# Fitting a helical minibinder to a Pru domain

How do you lay a helix against a surface that is partly oily and partly charged? The site we are looking at, on a Pru domain-containing protein from Piroplasmida, is built mostly of strands. Valines, a leucine and a tryptophan lie close to arginines, a lysine and exposed backbone. A binder has to cover the nonpolar groups while offering partners to any polar groups it takes away from water.

Here is the target: MVPEKGVICEIRAGKCNYKDNVVSPDERKGCLRLYRGDDCLLSSQWLTREDNKIEDNHYVFDDAYLERIDRCDTGEVYVLRFTNSPLKLLYWMQETNLTTIKNFVETFNLNTGSNDKKVAVKPETSAQE

And here is the starting design, a minibinder of 63 residues: MSEEKRKMYAALLAIMLQELDLVKTEEEFRENAEKAAEQNLDLSEEEYEEFIEMAIEVWRKNQ

In silico complex, binder last:
């Protein structure tokens, strides 16, 4: 199967900023997407919707996954975790349809998180593979 | 910024700082919240004061 290039999945989302030891929400309307470049490498990207400017780009391999922060009652907040790094990137979904959010997260994690889903007989159950 | 958005951002800030484990005390949290509002949010003076109080309340509830 030839890997699909371009935008694999995307969703309206805001992001957390961490600059100069200050954590803050970014008030701009954004888009979180999984993008496969011409080199076939996957990137998690955050773009502003006003001008489609890419503000963040992180290469992802079979070592990243999105996880819901269940204790958050004010919205659908997800952390993008990396199994080989303490890096944590926080996003809140700016969608009202929970099915849209679920489908995005499932598609994202299918492409970035678990080799088990790409190999039907893999015995491992850990998401950080 | 609407009141609903301010409440959402206050809650998000508290959640974010807890997940990142970057602050240990309420004073450290307040300092970060004040800087975040000043640098990244377009708030009037009254909205700013309300935002800080709401963020601290959420942070306290989730400790």
């Amino acid at each position: 199967m030839v890997p699909e290039k371009g935008v694999i999945c995307e969703i309206r989302a805001g992001k957390c900023n961490y600059k100069d030891n200050v954590v803050s929400p970014d008030e701009r309307k954004g888009c979180l997407r999984l993008y496969r470049g011409d080199d076939c490498l996957l990137s998690s990207q955050w773009l502003t919707r006003e001008d489609n400017k890419i503000e963040d780009n992180h290469y992802v391999f079979d070592d990243a996954y999105l996880e819901r922060i269940d204790r958050c009652d004010t919205g659908e907040v997800y952390v993008l975790r990396f199994t080989n790094s303490p890096l944590k990137l926080l996003y809140w979904m700016q969608e009202t349809n929970l099915t849209t959010i679920k489908n995005f997260v499932e598609t994202f994690n299918l492409n970035t998180g678990s080799n088990d889903k790409k190999v039907a007989v893999k015995p491992e159950t850990s998401a950080q593979e | 910024m609407s009141e609903e958005k301010r409440k959402m951002y206050a809650a998000l800030l508290a959640i974010m700082l807890q997940e990142l484990d970057l602050v240990k005390t309420e004073e450290e949290f307040r300092e970060n919240a004040e800087k975040a509002a000043e640098q990244n949010l377009d708030l009037s003076e009254e909205e700013y004061e309300e935002f800080i109080e709401m963020a601290i309340e959420v942070w306290r509830k989730n400790q």

The structures and binding effects I describe, however plausible, are computed rather than measured. Each trial makes one or more changes to the working design, meaning the best one so far.

## Helix 2 and the strand from V22 to P25

We begin with K35Q, in the binder's helix 2, where the lysine rests against target V22. Given this change, predicted binding drops. The glutamine still touches V22, so the contacts do not explain the loss, though lysine's longer hydrocarbon stem may cover a valine better. We keep K35.

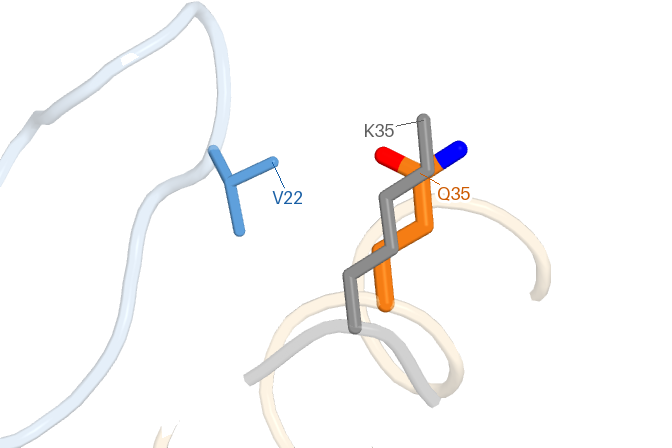
K35Q beside target V22, with the old side chain in gray, the new one in orange and the target in blue. Each close-up shows one of several predicted models, with close polar atoms joined by dashes; some don't hold up in repeat predictions, and the text doesn't count them.

Trial 2 pairs Q39E in helix 2 with D42A in the following loop. Binder Q39 only grazes target V22, and D42 does the same to target E27. Modeling suggests that the binder retains about the same affinity. Neither new residue holds a contact, so those glancing touches probably count for little. We adopt neither change.

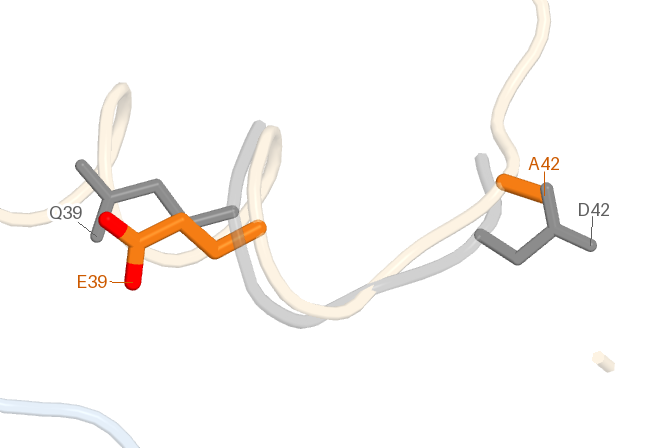
Q39E and D42A, with the old binder laid onto the new pose and no target residue near enough to draw.

Trial 3 is A36Y, which puts an aromatic ring in helix 2 where a methyl group meets target S24. The change is predicted to be favorable for binding. The tyrosine lies against both S24 and P25 of the target and forms a hydrogen bond to the P25 backbone. There is a price: binder Y9 and N40 lose their hydrogen bonds to the target's E27 backbone and S24, respectively, and binder M16 leaves target V23. Apparently the wider coverage and the new bond outweigh that. Y36 enters the working design.

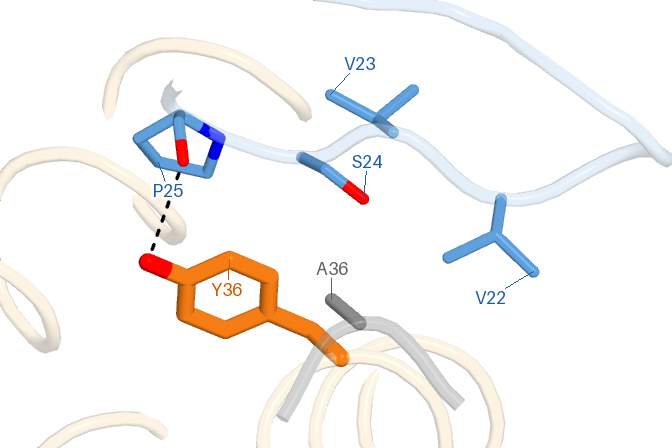
A36Y with target V22, V23, S24 and P25.

## Polar side chains on helices 1 and 2

Trial 4, K7R, exchanges one positive residue for another at a helix 1 position with no lasting target contact. Compared with the working design, this binder shows essentially no change in predicted affinity. The arginine finds no partner either, which probably explains the result, although binder E19 loses some packing against target R71. K7 stays.

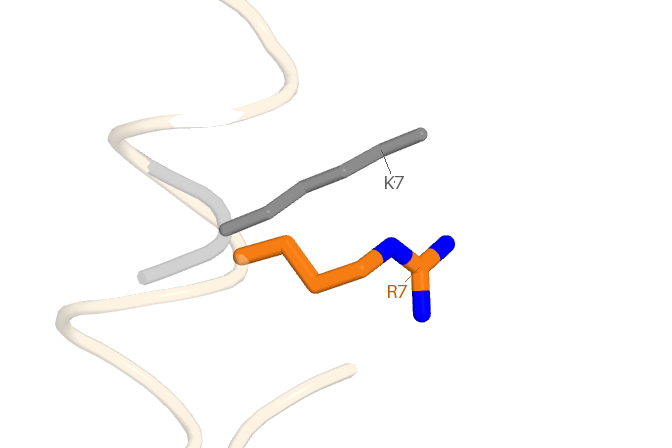
K7R, with no target residue close enough to show.

In trial 5 we have N32R. This helix 2 asparagine sits against target V22 and V23 and hydrogen-bonds to the V23 backbone. The computed verdict is a large loss of binding. The variant cannot be placed reliably on the target, so we have no new contacts to read. My inference is that a short amide reaches that backbone at a distance and angle that arginine cannot match. We keep N32.

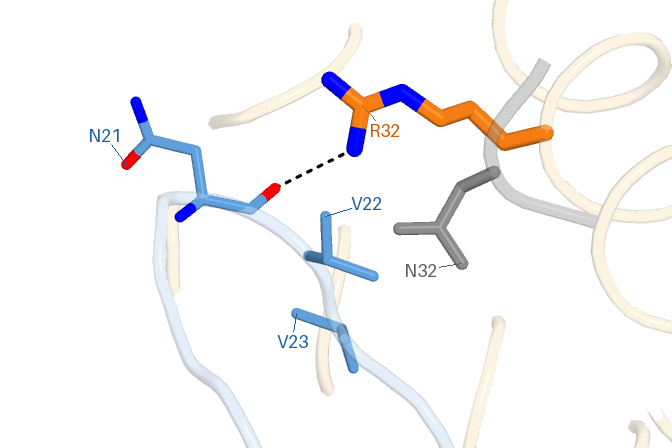
N32R with target N21, V22 and V23.

Trial 6 is Q18W, in helix 1, where the glutamine makes a hydrogen bond to target R71. With tryptophan there, predicted binding drops steeply, and no dependable complex emerges. An indole can stack against arginine, but it lacks glutamine's oxygen for accepting a hydrogen bond, and it needs much more room. Either could matter here. Q18 remains.

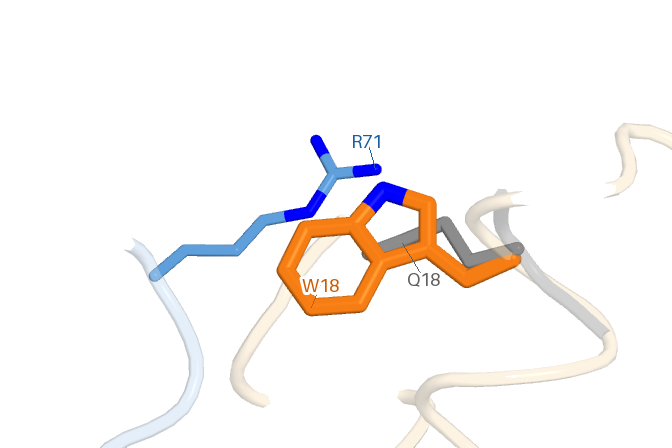
Q18W beside target R71.

## The middle of helix 1 and the loops

Trial 7 is M16I. From the middle of helix 1, this methionine reaches target C16, P25, L90 and W92. Modeling suggests that the binder loses much of its affinity, and its position on the target becomes uncertain. Both residues are hydrophobic, so I suspect shape: methionine is long and flexible, while isoleucine is shorter and branches next to the backbone. We keep M16.

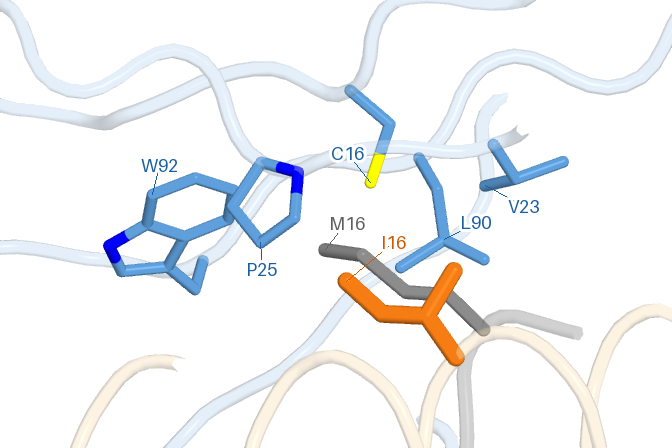
M16I among target C16, V23, P25, L90 and W92.

Trial 8 combines M1K, at the binder's amino terminus, with D21L, in the loop after helix 1. Neither original residue holds on to the target. The pair is predicted to be strongly unfavorable for binding, with no trustworthy bound arrangement. The contacts offer no explanation. Perhaps the aspartate helps shape its loop, but we cannot separate the two changes, and both are dropped.

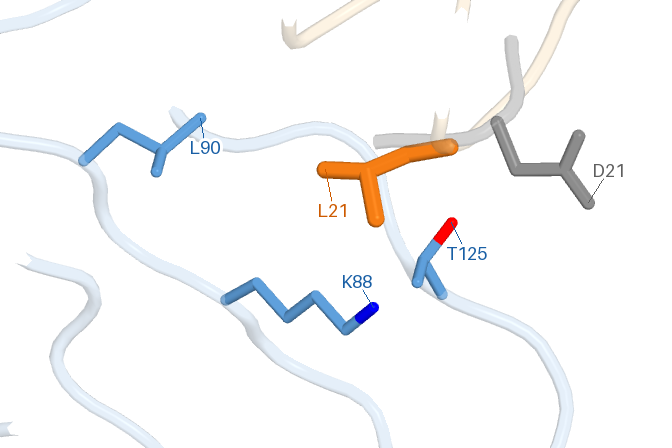
D21L near target K88, L90 and T125, with the variant laid onto the earlier design's pose.

One step along that loop, trial 9 makes L22N, where the leucine leans on target Y18. Relative to the working design, the variant shows a large loss of predicted affinity and has no well-defined placement. Asparagine is close to leucine in size but polar, so it probably makes a poor cover for the tyrosine ring. L22 stays.

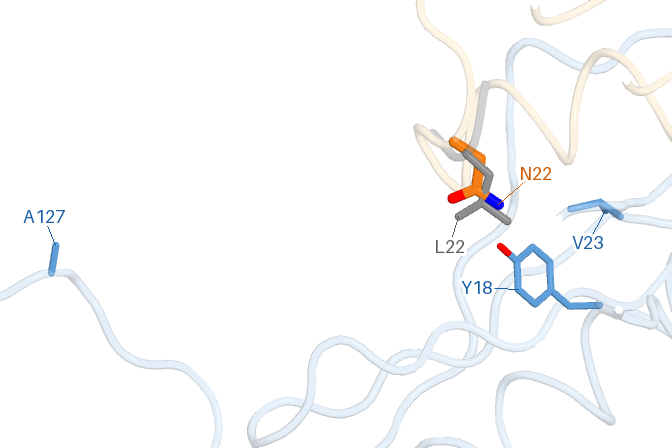
L22N with target Y18, V23 and A127.

Trial 10 joins A11S in helix 1 with L41F in the loop after helix 2. The alanine touches target T74, and the leucine just brushes target E27. The predicted result for binding is a gain. Serine keeps the T74 contact and phenylalanine settles against E27, while binder E19 loses some packing against target R71. A small hydroxyl may suit a neighboring threonine, and a ring may cover more of the glutamate's stem, but neither change is tested alone. Both go forward.

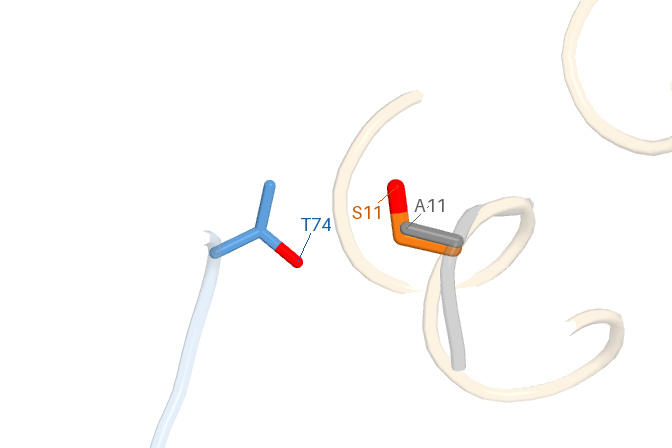
A11S beside target T74.

## Around target V23

Trial 11, N32I, returns to the binder asparagine that touches target V22 and V23 and bonds to the V23 backbone. Given isoleucine, predicted binding falls sharply, and the complex is too uncertain to interpret. You might expect two valines to welcome a hydrophobic neighbor, but this side chain cannot form a hydrogen bond. Together with N32R, that suggests the position needs both compact size and a polar group. We retain N32.

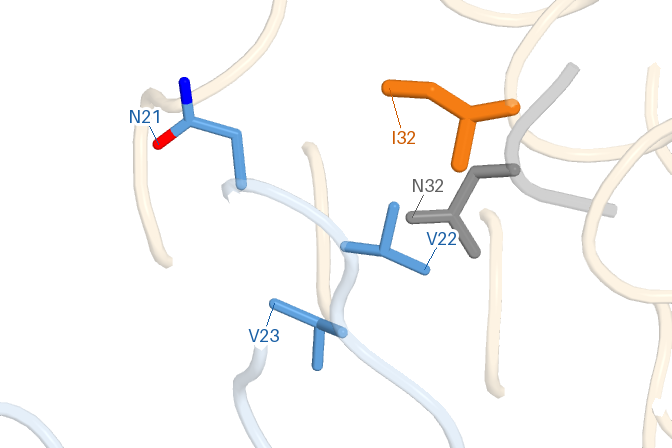
N32I with target N21, V22 and V23.

Trial 12 is L17I, at a helix 1 leucine that also touches target V23. Modeling suggests that the binder gains affinity. Isoleucine has the same partner, so the contacts alone do not tell us why. Moving the branch point may give a closer fit to the valine. I17 joins the working design.

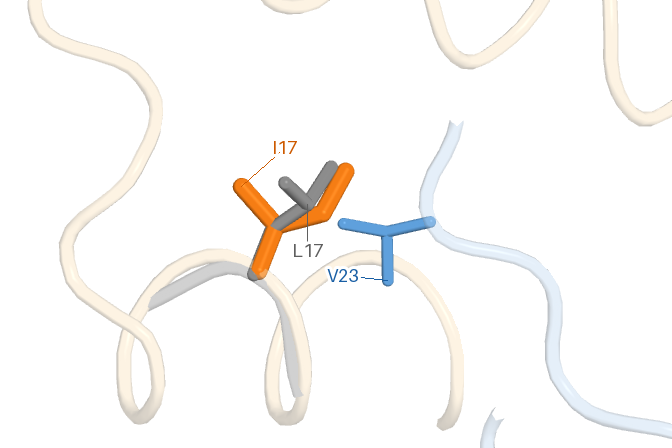
L17I beside target V23.

Trial 13 makes three changes in helix 1: M8F, L13V and I17W. The outgoing residues touch target W92, P25 and V23, respectively. The combination is predicted to be very unfavorable for binding, and it yields no convincing docked structure. Two bulky rings and a shortened side chain could spoil the fit of this helix face, though we cannot blame any one of them. None is kept.

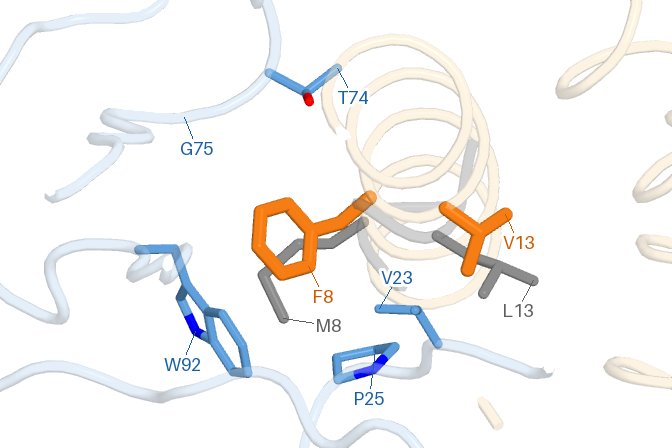
M8F and L13V with target V23, P25, T74, G75 and W92.

## The basic patch at R71, R81 and K88

Trial 14 brings together L13W, E19W and Y36I. Binder L13 meets target P25, and Y36 covers target S24 and P25 while bonding to the P25 backbone. Binder E19, late in helix 1, lies against target I69 and L90, forms salt bridges with R71 and R81, and has a backbone hydrogen bond to K88. The computed verdict on binding is a large loss, with no reliable pose. Removing both salt bridges and the tyrosine's hydrogen bond is a plausible cause, as is crowding by the tryptophans. The working design stands.

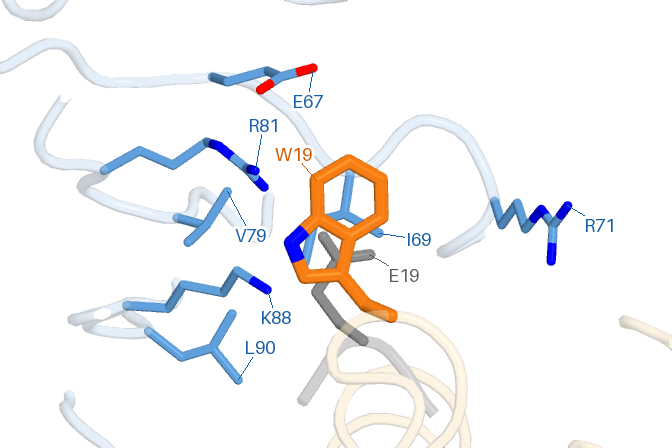
E19W among target residues including I69, R71, R81, K88 and L90.

Trial 15 is Q18D, E19Y and K35V. Binder Q18 touches and hydrogen-bonds to target R71, E19 pairs with both target arginines, and K35 rests on target V22. With these changes, predicted binding drops a long way, and the binder's placement is unresolved. An aspartate next door seems unable to stand in for the glutamate, although all three changes could contribute. We discard them.

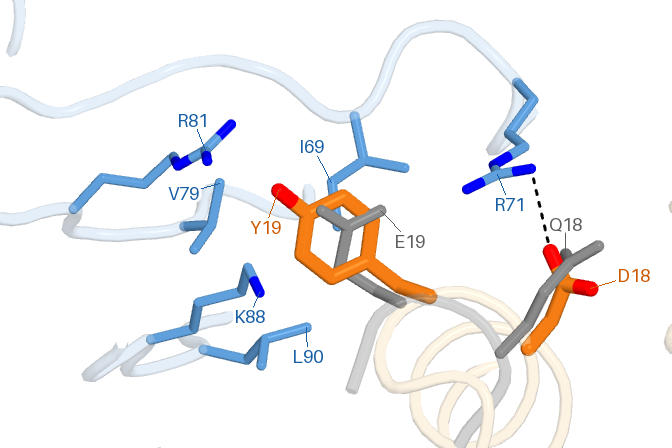
Q18D and E19Y with target I69, R71, V79, R81, K88 and L90.

## The nonpolar surface around W92

Trial 16, M16V, revisits the binder methionine that spans target C16, P25, L90 and W92. Modeling suggests a large loss of affinity. Valine keeps C16 and picks up target V23, but no longer reaches P25, L90 or W92. Elsewhere, binder L20 gains a contact with target K88, while binder N32 loses its packing against V22 and V23. As with isoleucine, a short, branched side chain seems unable to fill this space. M16 stays.

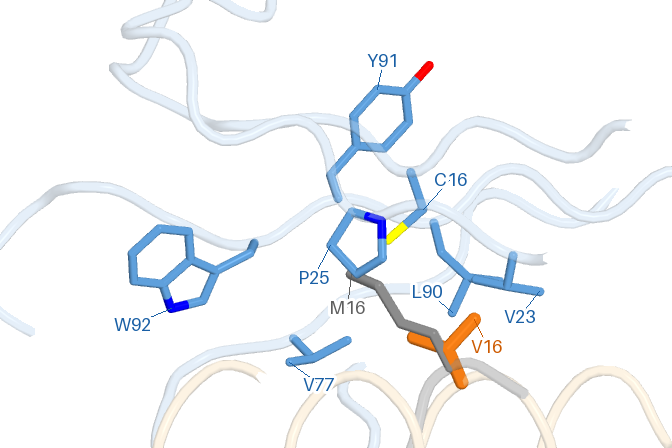
M16V among target residues including C16, V23, P25, L90 and W92.

Trial 17 combines K7R, Y9F and L12I, all in helix 1. Binder K7 has no persistent partner, Y9 touches target E27 and W92, and L12 touches target P25 and W92. Compared with the working design, this binder shows a gain in predicted affinity. R7 skims target T74, F9 keeps the tyrosine's partners, and I12 adds target V77 to the leucine's. Binder M16 also gains V77, and binder I15 gains target I69 and R71, so the helix may be sitting more snugly. K7R was neutral on its own earlier, which points toward the other two changes without telling them apart. All three are kept.

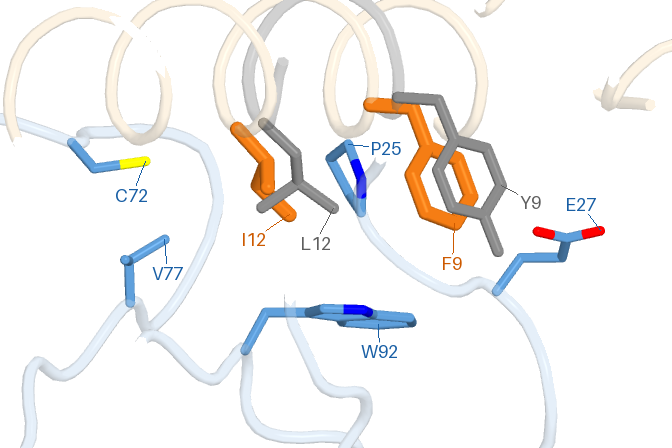
Y9F and L12I with target P25, E27, C72, V77 and W92.

## The interface as a whole

That gives us the best design overall, carrying K7R, Y9F, A11S, L12I, L17I, A36Y and L41F. It is predicted to bind far better than the starting design, and its interface is modeled with confidence. In this complex, binder S11 hydrogen-bonds to target T74, and N62 in helix 3 touches target R71, while F41 is no longer among the steady contacts.

Here is its sequence: MSEEKRRMFASILAIMIQELDLVKTEEEFRENAEKYAEQNFDLSEEEYEEFIEMAIEVWRKNQ

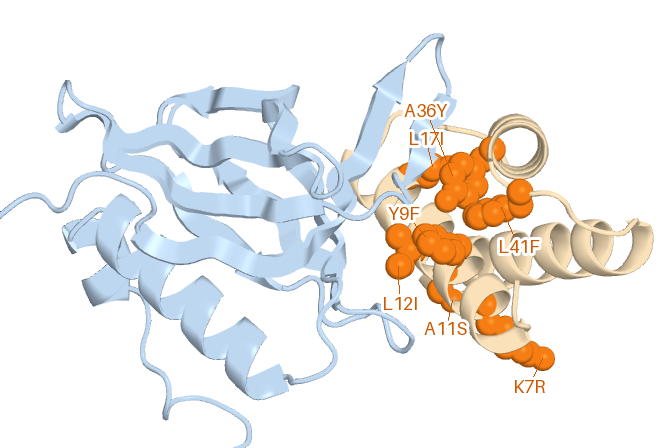
The final complex, with the target in pale blue, the binder in pale orange and the side chains that differ from the start as orange spheres.

So what does this target want from a binder? The predictions favor a hydrophobic face on helix 1, centered on a long, flexible methionine at position 16 that reaches target C16, P25, L90 and W92. Around it they favor medium-sized aliphatic residues, including isoleucine at 17 against target V23 and leucine at 22 against target Y18. Phenylalanine at 9, serine at 11 and isoleucine at 12 also fit, though their support comes only from combined changes.

Beside that face, the predictions favor well-matched polar partners: glutamine at 18 for target R71 and, judging from its contacts and the combined trials, glutamate at 19 for R71 and R81. On helix 2 they favor side chains that bond to the target's backbone, asparagine at 32 and tyrosine at 36, with lysine kept at 35.

They argue against short, branched residues at 16, arginine or isoleucine at 32, tryptophan at 18 and a polar amide at 22, and probably against trading the charge at 19 for an aromatic ring.